The target is a gamma-glutamylcyclotransferase AIG2-like domain-containing protein from Polyangiaceae, and the sequence used here may be just one domain of it. The site is a surface of helices and loops, with a small contribution from a strand.

Target sequence: MTTHEMVLFVYDNLMKGEEQHEWLATARPLGEATTTPEYALVDLGTTGALVQGGLVAVTGELYAIAPAALAALDVHRGHPILHRRAPIRLAGGQEAQAYLLSMEQAAGCRRVREGDWRKRRGAPGAVRARDNSPLVSWAKRRFDPPPR

The binder is a 75-residue minibinder that starts as: SEEEKEEIQKDLLEYKKVVVKFLEEHPEIFTRKQIQQHIDIIEAILERLDFVSEEIRKELEELLERLKKELEKKQ

On the target, the site includes W23, the helical stretch from A68 to H76, the loop from G78 to L82 and the strand residue R84. It also takes in the region from N132 to P145, much of which is helical.

All structures and binding effects described here are computed, and nothing has been measured. Each trial makes one substitution in the binder and is compared with the best design so far. At first that is the starting design, which cannot be placed on the target with confidence.

The first trial, I45A in the binder's second helix, reduces predicted binding. It trims a branched hydrophobic side chain to a methyl group, leaving less surface to bury. Neither version has a reliable position on the target, however, so the loss cannot be traced to a particular contact.

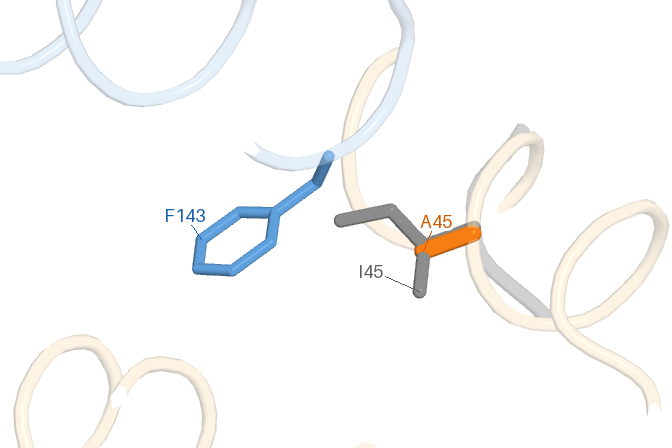
I45A near target F143, with the old binder overlaid on the new pose, the old side chain in gray, the new one in orange and target residues in blue. Each close-up shows one of several predicted models, with close polar atoms joined by dashes; the text counts only contacts that most of the models share.

D11E, in the first helix, gives a poorer predicted binder. Glutamate keeps the negative charge of aspartate and carries it one carbon farther from the backbone. The placement is uncertain with either residue, so there are no dependable contacts to explain the difference.

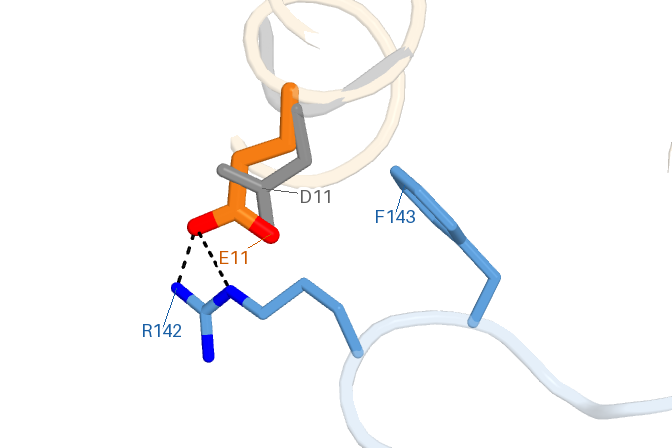
D11E near target R142 and F143, with the old binder overlaid on the new pose.

Predicted binding is reduced by I41K, in the second helix. Lysine puts a charge where there was only hydrocarbon, which is generally costly if the position has to be buried. That remains a guess here, since neither design settles into a trustworthy pose. The starting design is still the best so far.

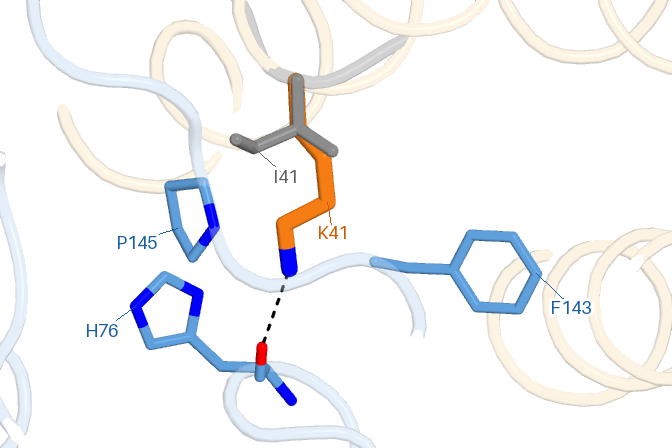
I41K with target H76, F143 and P145, the old binder overlaid on the new pose.

A44L, also in the second helix, greatly improves predicted binding. With alanine the binder has no clear place on the target; with leucine it does, and the new side chain rests against target A139 and K140. Alanine's methyl group and the carbon chain of lysine both offer nonpolar surface, and leucine probably supplies the reach needed to cover them. A44L is carried forward.

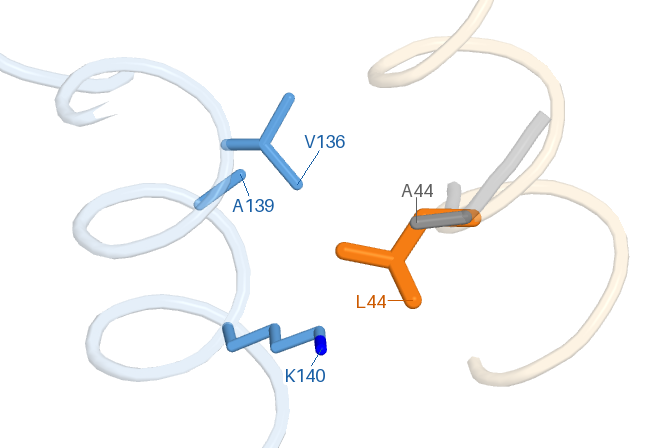
A44L with target V136, A139 and K140.

With V19I in the first helix, predicted binding is improved. The original valine only grazes target V75, whereas isoleucine sits firmly against it. Both side chains are branched and hydrophobic, so the likely benefit is simply an extra carbon closing a small gap. V19I joins A44L in the best design so far.

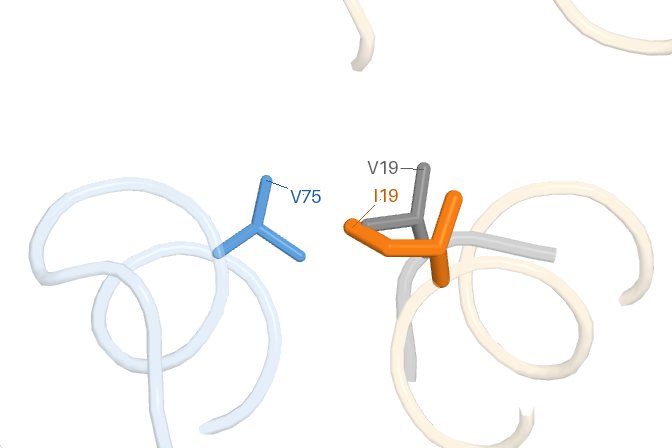
V19I beside target V75.

H26Q, in the loop after the first helix, makes a much poorer predicted binder. The histidine lies against target A68, and with glutamine the complex can no longer be modelled with confidence. A flat, rigid ring may cover this small nonpolar residue better than a flexible amide does, although histidine could also be helping to shape the binder's loop.

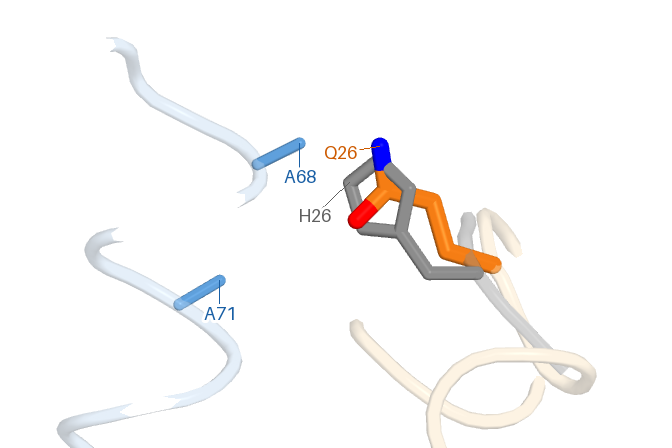
H26Q near target A68 and A71, with the variant overlaid on the earlier design's pose.

Predicted binding drops sharply with F22E in the first helix. The phenylalanine spans target A71, A72 and V75, whose small hydrophobic side chains form a shallow bed for an aromatic ring. The glutamate variant has no reliable placement. It probably pays twice, by giving up the ring and by bringing a charge to a patch that cannot compensate for it.

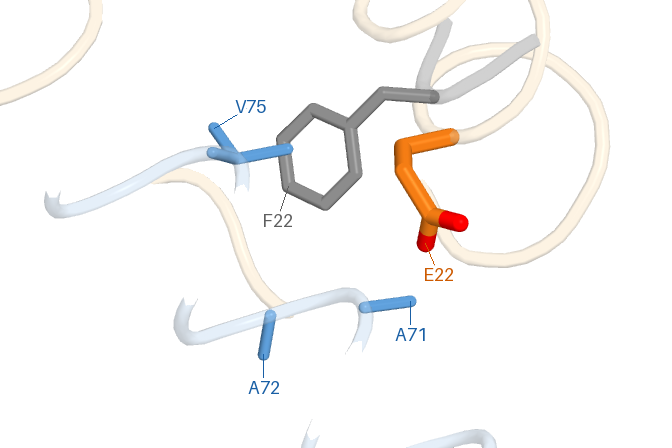
F22E with target A71, A72 and V75.

Q34F, in the second helix, strongly reduces predicted binding. The glutamine leans on target W23, but with phenylalanine the binder's position becomes uncertain. A neighboring tryptophan can look like an invitation for a second aromatic ring, yet this spot may lack the room for one, or may be better served by a side chain with a polar tip.

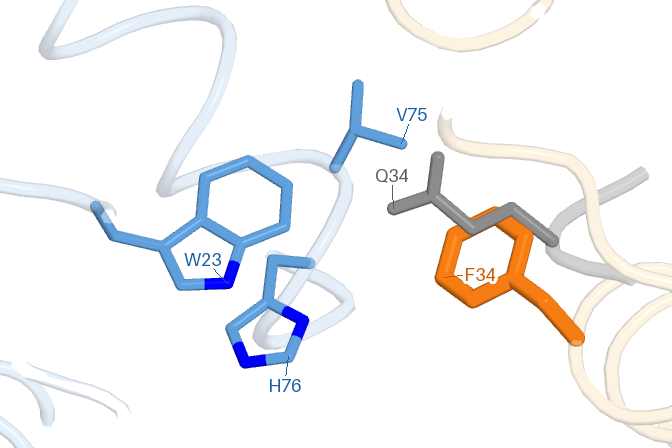
Q34F with target W23, V75 and H76.

E7Q, early in the first helix, yields a better predicted binder. The glutamate has no lasting contact with the target, and the glutamine only brushes target R84. So light a touch does not explain the gain, especially as removing a negative charge near an arginine is not an obvious advantage. E7Q is kept along with A44L and V19I.

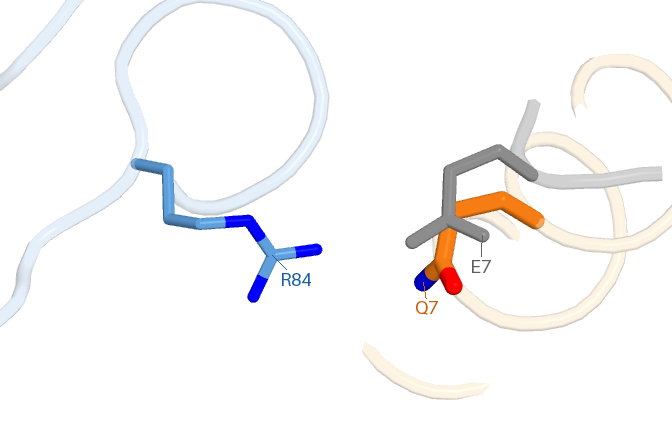
E7Q near target R84.

Predicted binding is reduced when Q37N shortens a side chain in the second helix. The glutamine hydrogen-bonds to target S133 and nestles against S133, L135 and V136. Asparagine keeps the hydrogen bond, but its packing shrinks to V136, and binder H38 also loses touch with target L135. The amide alone seems insufficient, and the length of the side chain appears to count too.

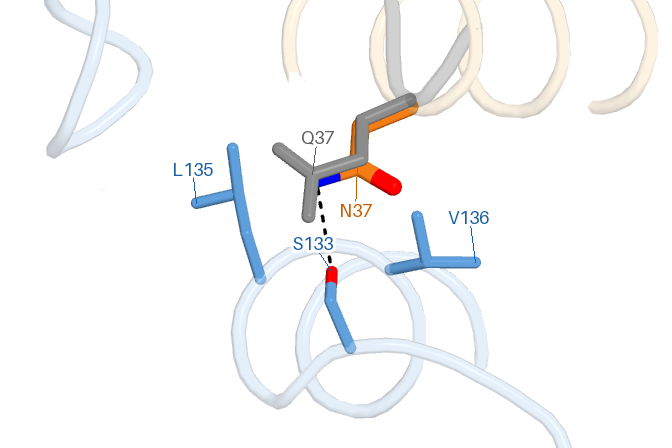
Q37N with target S133, L135 and V136.

Q37R, at the same position, is a far poorer predicted binder. In place of glutamine's fit against target S133, L135 and V136, there is no dependable pose at all. Arginine can donate hydrogen bonds, but it is longer and charged, and it may be hard to accommodate beside the hydrophobic L135 and V136.

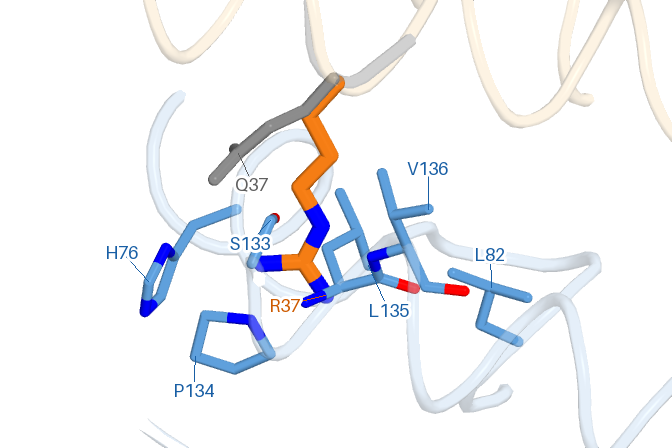
Q37R with target residues including H76, L82, S133, L135 and V136, the variant overlaid on the earlier design's pose.

Removing the side chain with Q37G greatly reduces predicted binding. The hydrogen bond to target S133 disappears and only a faint contact with V136 remains, while binder L44 loses its contact with target F143. Glycine also tends to destabilize helices. Taken together, the substitutions at position 37 suggest a space that suits a neutral side chain of glutamine's size.

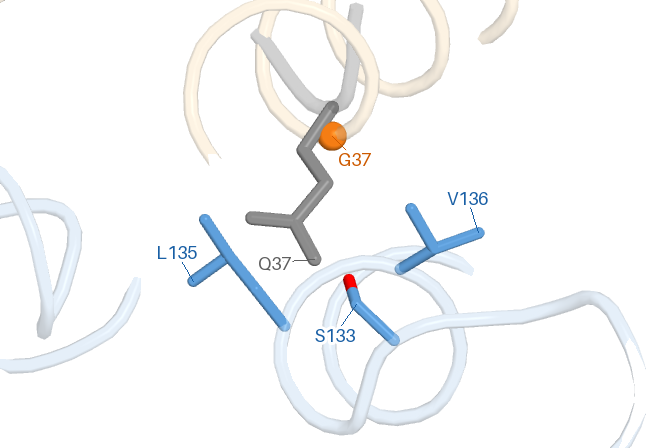
Q37G with target S133, L135 and V136.

Q7Y, back in the first helix, lowers predicted binding by a wide margin. The glutamine makes only glancing contact with target R84, yet with tyrosine the binder cannot be placed reliably. The bulky ring might disturb this edge of the interface, but the contacts do not account for so large an effect. Glutamine stays at position 7.

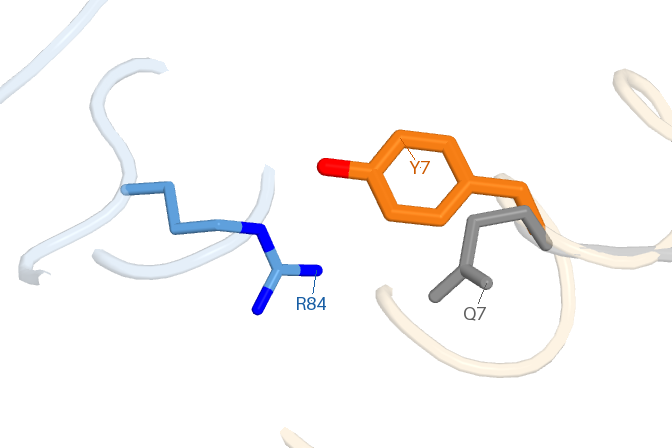
Q7Y near target R84, with the variant overlaid on the earlier design's pose.

Predicted binding is much reduced by D11L, one helical turn along. In the best design so far, the aspartate forms a salt bridge with target R84. Leucine is similar in size and shape but can neither pair with a charge nor accept a hydrogen bond, and the variant's pose is uncertain. Leaving the arginine without this polar partner is a plausible cause.

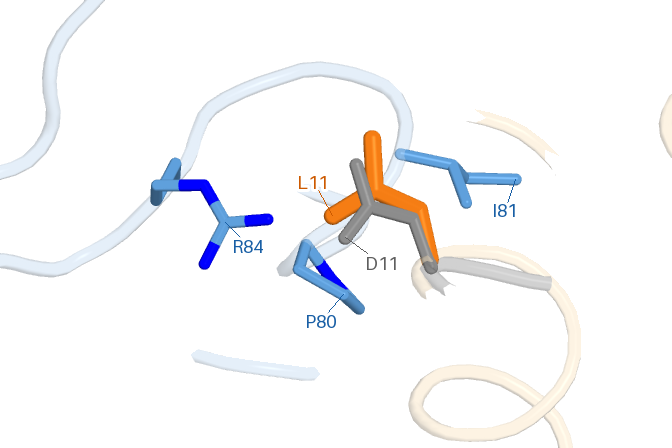
D11L with target P80, I81 and R84, the variant overlaid on the earlier design's pose.

I29K, in the loop between the first two helices, improves predicted binding. Neither residue makes steady contact with the target, but the interface shifts elsewhere. Binder D11 gains contact with target I81, binder I41 meets target L82, and binder R48 hydrogen-bonds to the backbone of target K140. Meanwhile, binder H38 parts from target L135 and binder L44 from target F143.

The effect appears to be indirect, perhaps a change in the loop that reseats the helices. I29K is carried forward with A44L, V19I and E7Q.

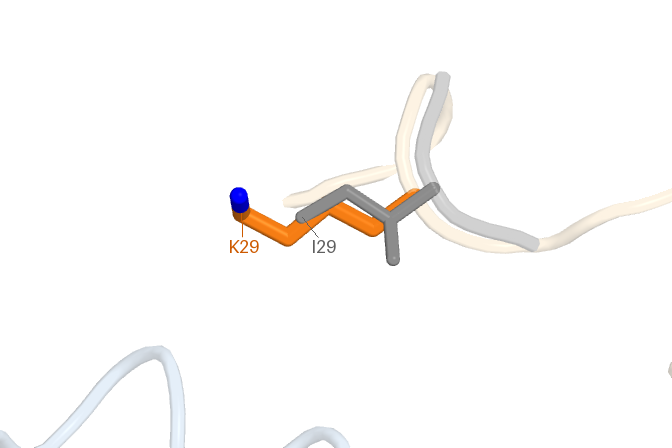
I29K, with no target residue close enough to be drawn.

V18N, in the first helix, gives a poorer predicted binder. The valine lightly touches target D74, V75, H79 and P80. Asparagine replaces these contacts with a hydrogen bond to the backbone of target H79, and binder Y15 picks up a contact with target G78. A new hydrogen bond need not be a net gain: it may fail to repay the cost of taking an amide out of water and losing valine's loose nonpolar fit.

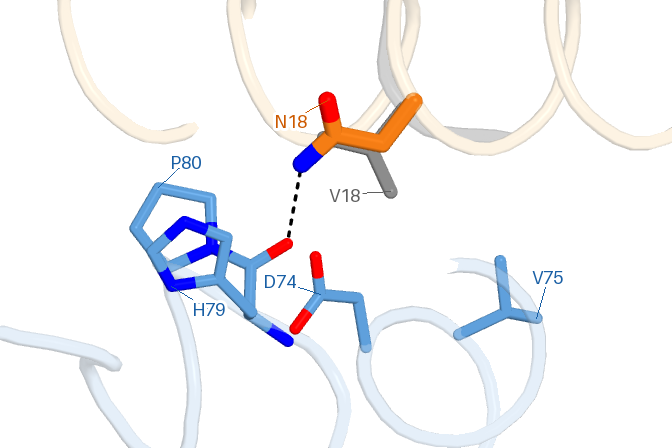
V18N with target D74, V75, H79 and P80.

With D11T, predicted binding is reduced. Like aspartate, threonine lies against target P80 and I81, but the salt bridge to target R84 becomes a hydrogen bond. Binder E14 now forms a salt bridge with R84, and binder Y15 reaches target P80. In the second helix, however, binder K33 loses its hydrogen bond to the backbone of target N132, and binder I41 comes away from target L82 and V136.

Threonine's remaining polar link may explain why it costs less than leucine did. Since glutamate also fell short, albeit in a design with an uncertain pose, both charge and short reach seem to matter at position 11.

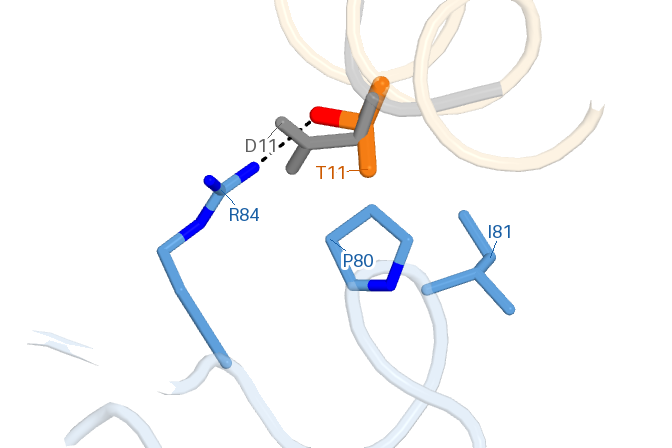
D11T with target P80, I81 and R84.

Q34D, in the second helix, causes a large fall in predicted binding. Glutamine rests on target W23, whereas the shorter, charged aspartate holds no steady contact with the target. Binder I41 also loses target L82, and binder R48 loses its hydrogen bond to the backbone of target K140. With phenylalanine disfavored as well, this position seems to need enough length to reach W23 without the bulk of a ring.

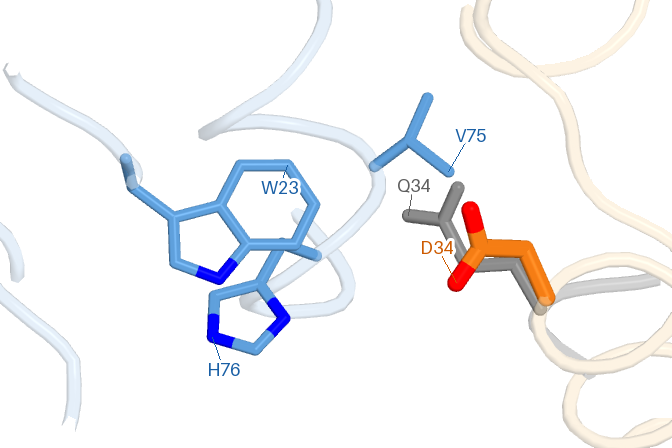
Q34D with target W23, V75 and H76.

Predicted binding is essentially unchanged by F30A, in the connecting loop. Phenylalanine touches target V75 and alanine does not, so a contact can vanish at little apparent cost. One possible reason is that binder I19, F22 and H38 also cover V75. With no gain to carry forward, F30 stays.

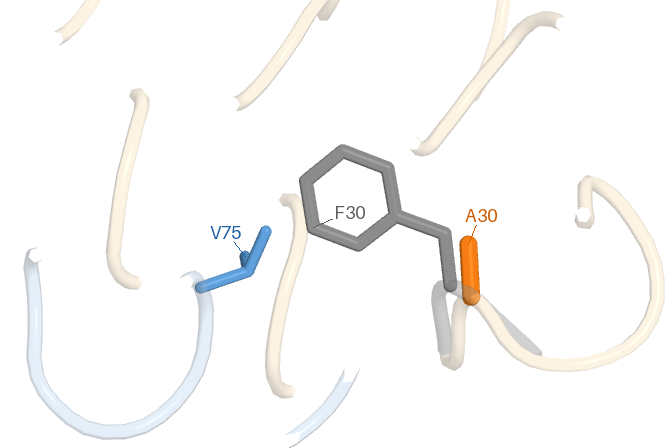
F30A near target V75.

The best design overall combines E7Q, V19I, I29K and A44L. It is a far better predicted binder than the starting design, and its interface is modelled with confidence.

Final sequence: SEEEKEQIQKDLLEYKKVIVKFLEEHPEKFTRKQIQQHIDIIELILERLDFVSEEIRKELEELLERLKKELEKKQ

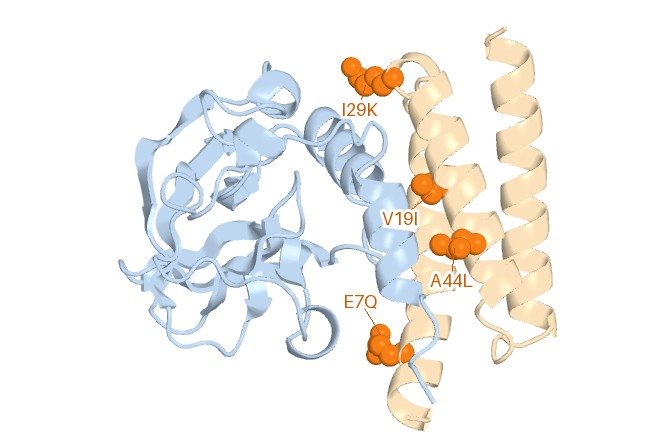
The whole final complex, with the target in pale blue, the binder in pale orange and the side chains that differ from the start as orange spheres.

The predictions favor a binder that covers two largely hydrophobic patches on this target. One is target A71, A72 and V75, which suits an aromatic ring at binder position 22 and isoleucine at 19, with binder H26 on nearby target A68. The other runs from target L135 to F143. Here leucine at binder position 44 brings the largest predicted gain, lying on A139 and K140. In the final model, binder I41 meets target L82, L135, V136 and A139, and binder I45 and L49 meet target F143, although those contacts are not directly tested in a confidently placed design.

Around these patches, the predictions favor polar side chains of the proper length: aspartate at binder position 11 for target R84, glutamine at 34 against target W23, and glutamine at 37 against target V136. The hydrogen bond from that last glutamine to target S133 is absent from the final model, so its fit may matter more than the bond. Binder R48 adds a salt bridge to target D144 and a hydrogen bond to the backbone of K140, though it is never varied. Glutamine at binder position 7 and lysine at 29 are favored for reasons their own contacts do not reveal, while the ring at 30 appears dispensable.

The changes to avoid, as far as the predictions go, are a negative charge at binder position 22 or 34, a bulky ring at 7 or 34, asparagine at 18, glutamine at 26, loss of the aspartate at 11, and either shortening the glutamine at 37 or exchanging it for arginine.